# Reading mutations in a minibinder against GTPase Der

The target is the KH-like domain of GTPase Der from Desulfosudis oleivorans.

Target sequence: FNIKTGELNNIFERATRSKEPPFHKGRRLKFNYAVQVATGPPTFICFVNFPSGVHFSYKRYLINAIRRETGLDKTPIRLFFREKP

Starting binder sequence: QRPLTASERALRLFNKLSARLRKILGRIISGKEIEQRAAAAVVEYQQNGGIVSDDPEERERALKLLTAKVVRAVAAQ

The two are predicted to dock like this:
């Protein structure tokens, strides 16, 4: 499975607009952009200002958003969060 | 001690490729573009049958190949 970077980022933009991430320690989480780094299993990196602030429930929400938009219903999806370099 | 998963190996290759590209191209293209090009190169490598290996020597060969490919692509722009 491979998705164009533009469409991947559109998915994240729609998902974060639909359900905004919670504040963490008084800081707003900012989602910068996402990239795909592997195909088997589909593996994505989401660059954020504060990776430790992404709660497990929000990570699950984002994975589910990817599944809905791509049809990857039964396959493993791996999602990592990193700070911008 | 545990072997890396396929996703973890891809992440490591991406991180190392990004670091190399920053040293070479960091004054030419943005960090965002470096990451996008590195990620696309790793995915294309896998799609073309390339093996993302735990072995450091094999990883080094892949890194050299992918670094050269991205540098050539940027230079041709």
């Amino acid at each position: 499975f491979n998705i164009k970077t533009g469409e991947l980022n559109n998915i994240f933009e729609r998902a974060t607009r639909s359900k905004e991430p919670p504040f963490h320690k008084g800081r707003r989480l900012k989602f910068n952009y996402a990239v795909q780094v592997a195909t088997g299993p589909p593996t994505f990196i989401c660059f954020v200002n504060f990776p430790s602030g992404v709660h497990f429930s929000y990570k699950r929400y984002l994975i589910n958003a990817i599944r809905r938009e791509t049809g990857l219903d039964k396959t493993p999806i791996r999602l990592f969060f990193r700070e911008k370099p | 001690q545990r072997p890396l998963t396929a996703s973890e190996r891809a992440l490591r290759l991406f991180n190392k490729l990004s670091a190399r590209l920053r040293k070479i191209l960091g004054r030419i293209i943005s960090g965002k573009e470096i990451e996008q090009r590195a990620a696309a190169a790793v995915v294309e490598y896998q799609q073309n049958g390339g093996i993302v290996s735990d072995d450091p020597e094999e990883r080094e060969r892949a890194l050299k190949l992918l670094t050269a490919k991205v540098v050539r692509a940027v230079a041709a722009q």

All structures and binding outcomes here are computed predictions, and none has been tested by experiment.

## 1. S7L

What happens when leucine replaces Ser7 in the binder's first helix?

Result: The mutant is expected to be a much weaker binder. Ser7 hydrogen-bonds to target Thr43 and rests against Arg78 and Phe80. Leucine has no hydroxyl to make that bond, a possible cause, though the mutant cannot be placed reliably on the target. The starting design remains the parent sequence, on which mutants are built until one improves on it.

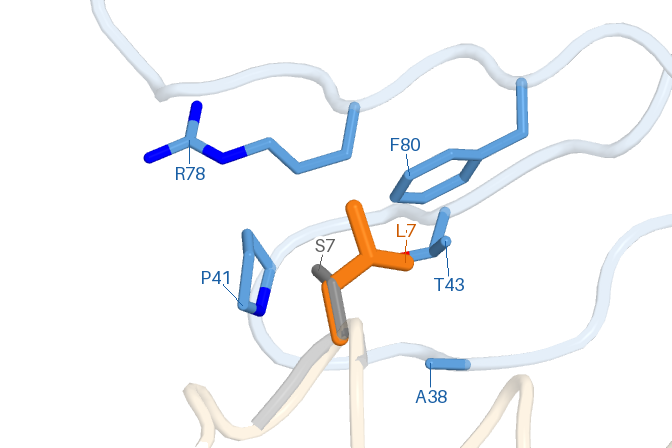
S7L overlaid on the parent's pose, with the old side chain gray, the new one orange, and target residues including Thr43, Arg78 and Phe80 blue. In every panel, a dashed line is a polar contact in that particular model; the description keeps to bonds found in a majority of the models.

## 2. K32Y and Q47K

How does helix 2 respond to tyrosine at 32 and lysine at 47?

Result: A much weaker binder is expected. In the parent, Lys32 lies against target Tyr33 and Gln47 against target Asn2. The mutant has no dependable bound structure, and the effects of the two mutations cannot be separated.

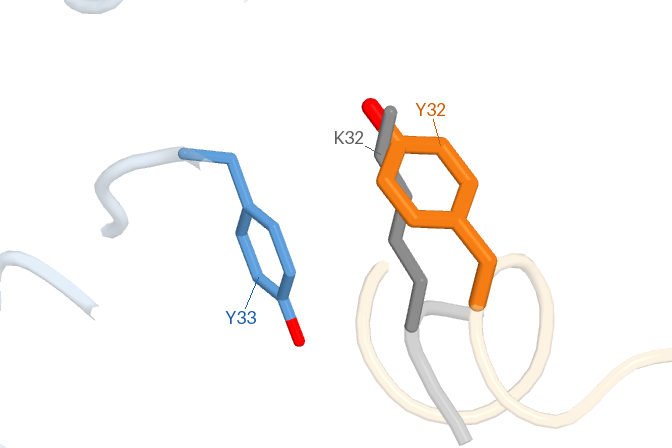
K32Y overlaid on the parent's pose, beside target Tyr33.

## 3. K32R and V42L

What follows from arginine at 32 and leucine at 42, both in helix 2?

Result: This mutant is expected to be a much stronger binder and becomes the parent sequence. Arg32 keeps the contact with target Tyr33, while Leu42 packs against target Val37, which Val42 only grazed. Binder Gln46 also gains hydrogen bonds to the backbone of target Val37 and Thr39. The longer leucine may fill a hydrophobic gap, but neither mutation is tested alone.

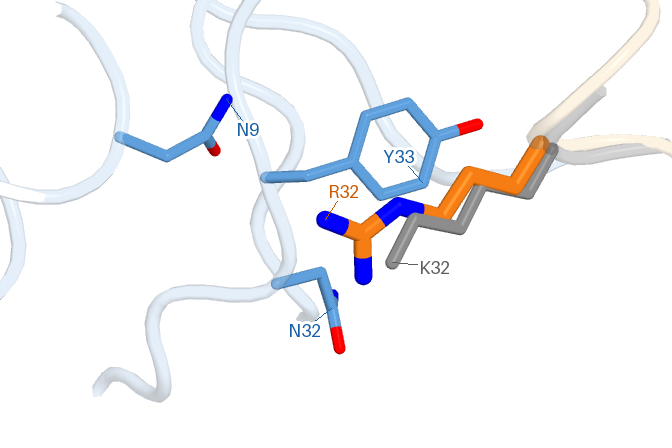
K32R with target Asn9, Asn32 and Tyr33.

## 4. E35D and V43A

What does shortening these two helix 2 side chains do?

Result: The pair is expected to give a much weaker binder. Glu35 hydrogen-bonds to target Tyr33 and also meets Phe47 and Pro85, while Val43 touches target Asn2, Gln36 and Val37. Shorter side chains may fall short of these partners, but the modelled complex is too uncertain to show it.

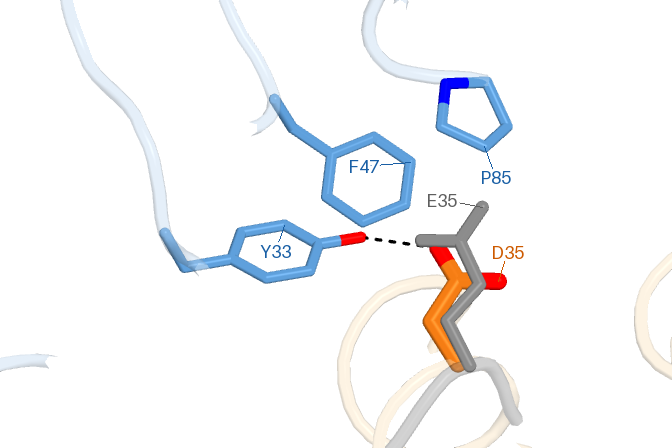
E35D with target Tyr33, Phe47 and Pro85.

## 5. F14Y and E35R

How does the binder fare with a hydroxyl added to Phe14 in helix 1 and the charge reversed at 35?

Result: It is expected to be a much weaker binder. Phe14 sits on a hydrophobic patch of the target's strands, formed by Val35, Val37, Ile45 and Phe47. Burying a hydroxyl there could be costly, as could disturbing Glu35's bond to target Tyr33. With no trustworthy pose, both explanations stay open.

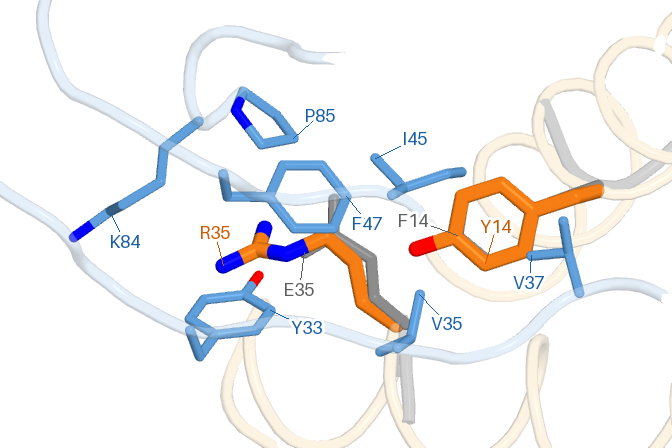
F14Y and E35R overlaid on the parent's pose, near target Tyr33, Val35, Val37, Ile45 and Phe47.

## 6. F14E

What if glutamate replaces Phe14, with nothing else changed?

Result: The expectation is a much weaker binder, with no well-defined bound position. The mutation removes the aromatic ring and offers a charge to the same hydrophobic patch. Lost packing and the cost of stripping water from a carboxylate are likely reasons.

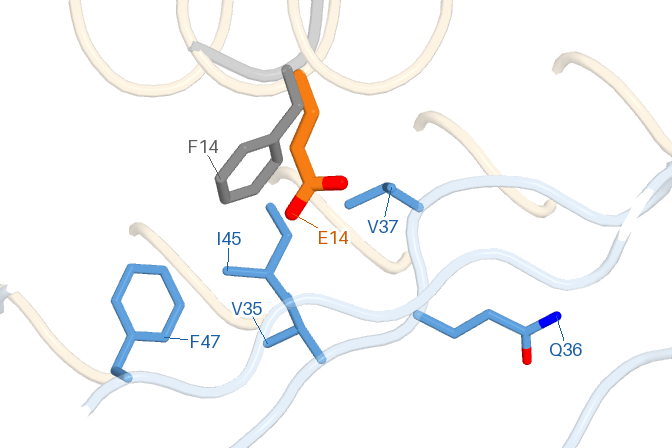
F14E overlaid on the parent's pose, near target Val35, Val37, Ile45 and Phe47.

## 7. A10G and A39G

What comes of turning an alanine in each helix into glycine?

Result: This mutant is expected to be a much weaker binder. Ala10 only brushes target Val37 and Ala38, and Gly10 still brushes Val37. Ala39 packs against target Val35, whereas Gly39 merely skims Gln36. Binder Ser7 loses target Phe80, although binder Val43 gains target Thr39 and Gln47 bonds to the backbone of target Phe1. Glycine may cost both packing and helix stability.

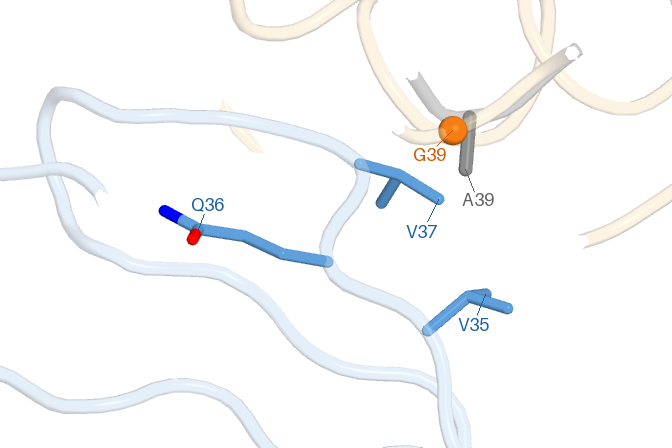
A39G with target Val35, Gln36 and Val37.

## 8. R32Y and E35L

How do tyrosine and leucine perform in place of these charged helix 2 residues?

Result: Together they are expected to make a much weaker binder. Both parent residues touch target Tyr33, and leucine cannot supply Glu35's hydrogen bond. That loss may contribute, but the mutant's placement is uncertain and Tyr32 could also be responsible.

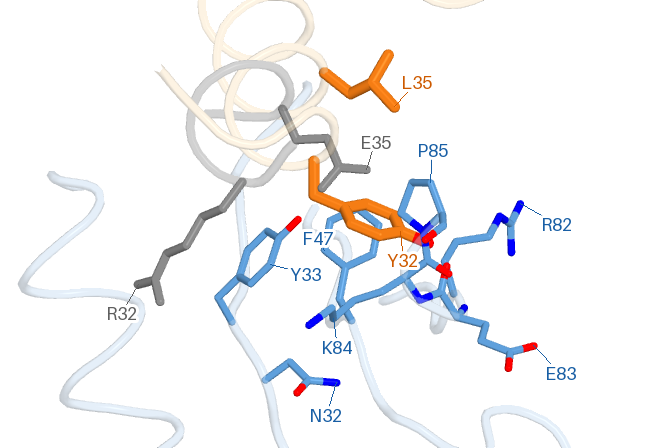
E35L and R32Y overlaid on the parent's pose, near target Asn32, Tyr33, Phe47 and Pro85.

## 9. N15E

What is the effect of a negative charge at position 15 in helix 1?

Result: A stronger binder is expected, and N15E joins the parent sequence. Asn15 hardly reaches target Arg82, whereas the longer, charged Glu15 forms a salt bridge with it. This pairing probably explains the gain, and binder Ala10 also settles against target Val37.

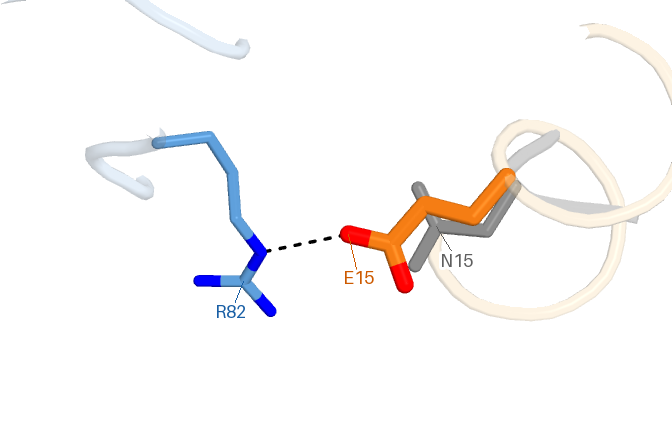
N15E with target Arg82.

## 10. E15Q and R32V

What happens with a neutral amide at 15 and valine at 32?

Result: The mutant is expected to be a much weaker binder. Gln15 loses the salt bridge and keeps only a marginal contact with target Arg82, while Val32 still meets target Tyr33. The missing charge is a plausible cause, though valine's low preference for helices may add to it.

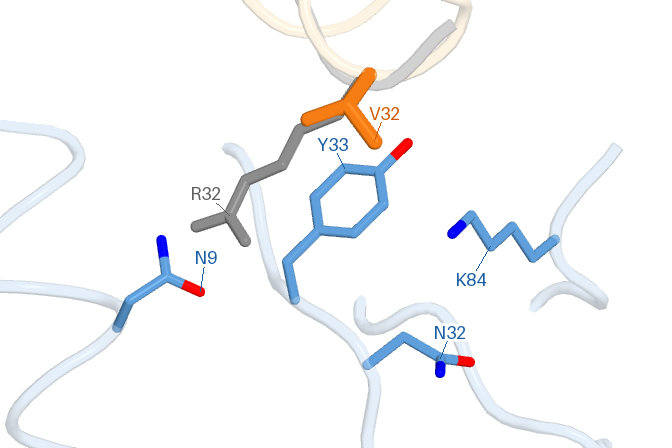
R32V with target Asn9, Asn32, Tyr33 and Lys84.

## 11. R32W and Q46W

How does helix 2 fare with tryptophan at both 32 and 46?

Result: The design is expected to be a much weaker binder. Trp32 stays against target Tyr33. Trp46 retains the contact with target Ala38 and the backbone bond to Val37, but loses the bond to Thr39. Binder Ala10 and Leu42 also lose their packing on target Val37, suggesting that the added bulk disturbs the fit.

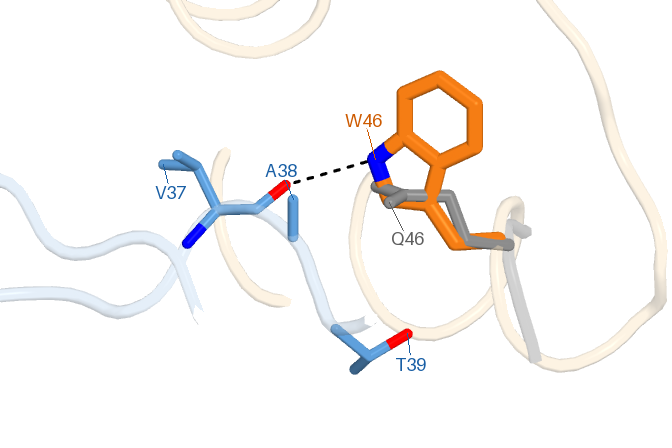
Q46W with target Val37, Ala38 and Thr39.

## 12. E15N and V43L

What if position 15 returns to asparagine while Val43 becomes leucine?

Result: A weaker binder is expected. Asn15 makes a hydrogen bond to target Arg82 in place of the salt bridge. Leu43 keeps target Gln36 and reaches Asn2, Ala38 and Thr39 but leaves Val37, and binder Gln46 loses its backbone bond to Thr39. The wider contact apparently does not offset these losses.

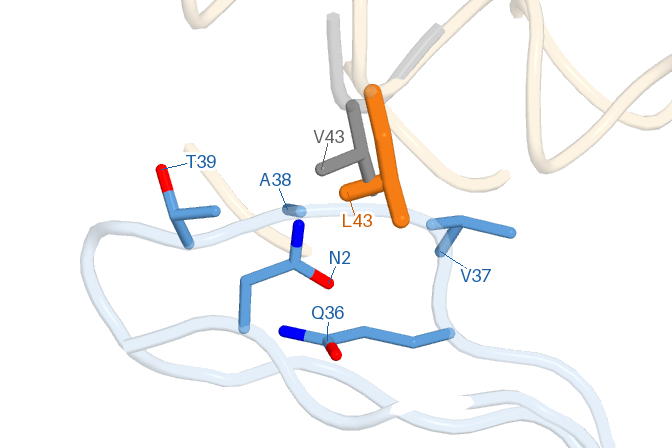
V43L with target Asn2, Gln36, Val37, Ala38 and Thr39.

## 13. E35H and Q36E

What do histidine at 35 and glutamate at 36 do as neighbours in helix 2?

Result: This mutant is expected to be a stronger binder, so both mutations enter the parent sequence. Like Glu35, His35 hydrogen-bonds to target Tyr33 and lies against Tyr33, Phe47 and Pro85. Glu36 touches target Thr5, as glutamine did. The unchanged contacts do not explain the gain or show which mutation supplies it.

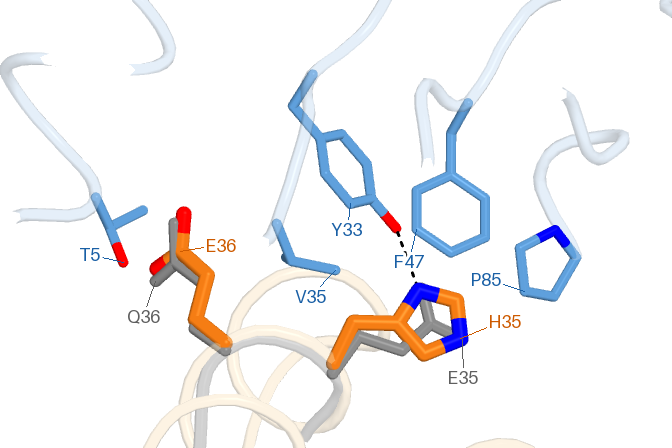
E35H and Q36E with target Thr5, Tyr33, Val35, Phe47 and Pro85.

## 14. S7Y

How does tyrosine compare with serine at position 7?

Result: It is expected to give a weaker binder. Tyr7 still touches target Thr43, Arg78 and Phe80, but the hydrogen bond to Thr43 is gone, perhaps because its hydroxyl sits much farther from the backbone. Binder Ala10 also loses its packing against target Val37, as does Leu11 against target Arg82.

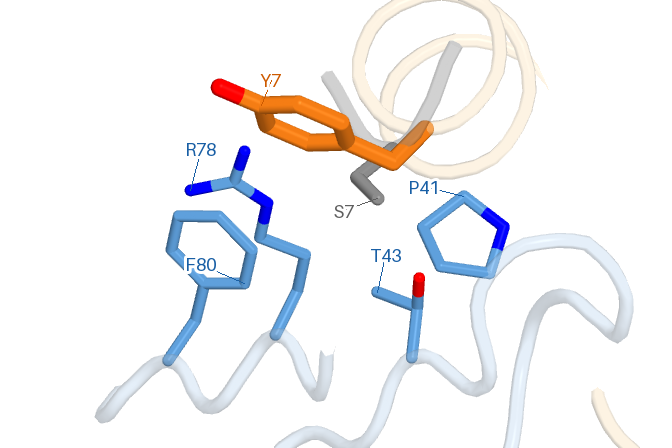
S7Y with target Pro41, Thr43, Arg78 and Phe80.

## 15. H35D

What does aspartate at 35 do on its own?

Result: The mutant is expected to be a much weaker binder, and no reliable complex emerges. Aspartate may be too short to reproduce His35's bond to target Tyr33 and its packing against Phe47 and Pro85. Negative charge alone is a less likely explanation, since glutamate made those contacts.

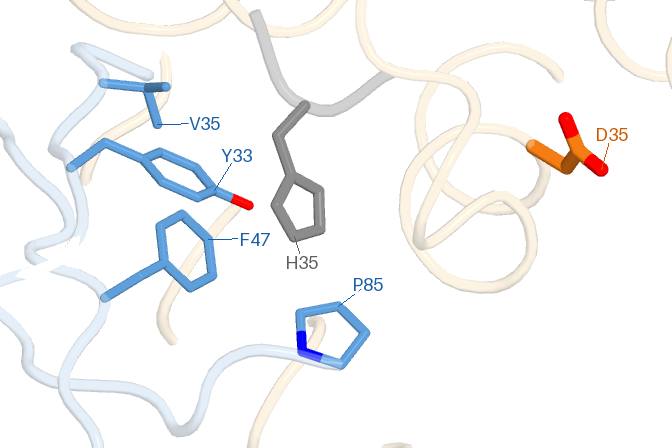
H35D overlaid on the parent's pose, near target Tyr33, Val35, Phe47 and Pro85.

## 16. S7N and H35D

What happens when asparagine at 7 accompanies aspartate at 35?

Result: Again, a much weaker binder is expected. The mutations replace the hydrogen-bond partners of target Thr43 and Tyr33, and the bound arrangement is uncertain. Because H35D alone causes a large predicted loss, little can be learned about Asn7.

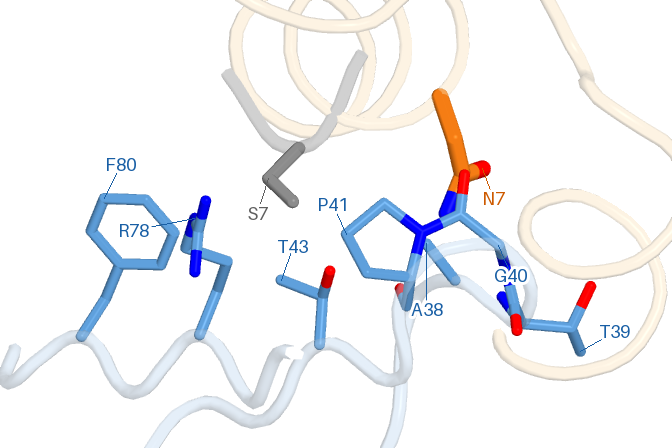
S7N overlaid on the parent's pose, near target Pro41, Thr43, Arg78 and Phe80.

## 17. R32E and Q47V

What follows from reversing the charge at 32 and placing valine at 47?

Result: The combination is expected to be a much weaker binder. Arg32 rests on target Tyr33, while Gln47 only grazes target Asn2 and Thr39. Glutamate may suit the aromatic ring less well than a long, positive side chain, but no credible pose or single mutant confirms this.

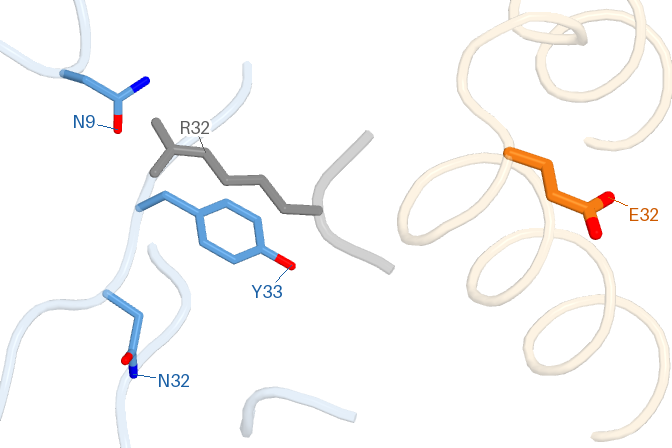
R32E overlaid on the parent's pose, near target Asn9, Asn32 and Tyr33.

## What the predictions favor

The best design carries K32R, V42L, N15E, E35H and Q36E. It has a confidently modelled interface and is expected to be a much stronger binder than the starting design.

Final binder sequence: QRPLTASERALRLFEKLSARLRKILGRIISGREIHERAAAALVEYQQNGGIVSDDPEERERALKLLTAKVVRAVAAQ

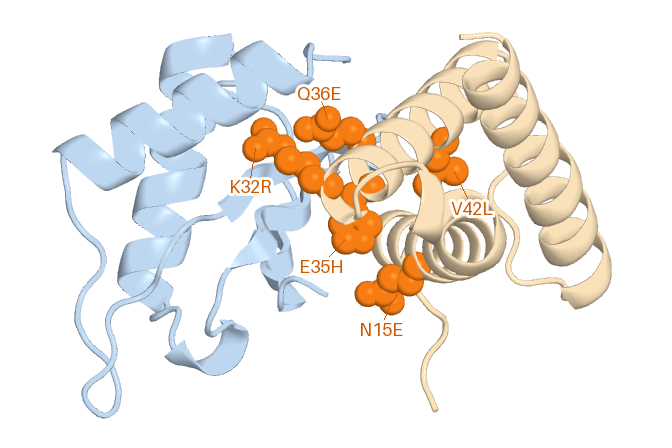
The final complex, with the target pale blue, the binder pale orange and side chains that differ from the start as orange spheres.

The predictions favor a hydrophobic centre on the target's strands. Binder Phe14 covers target Val35, Val37, Ile45 and Phe47, supported by Ala10 and Leu11 in helix 1 and by Ala39, Leu42 and Val43 in helix 2.

Around it, they favor polar side chains of suitable reach: serine at 7 for target Thr43, glutamate at 15 for target Arg82, and glutamine at 46 for the backbone of target Val37 and Thr39. Target Tyr33 is best served by histidine or glutamate at 35 and a long, positive residue at 32. The support for Arg32, Leu42, His35 and Glu36 comes only from paired mutations.

Single mutants argue against leucine or tyrosine at 7, glutamate at 14 and aspartate at 35. Less specifically, the predictions also disfavor glycines at 10 and 39 together, tryptophans at 32 and 46 together, and combinations that give up the salt bridge to target Arg82.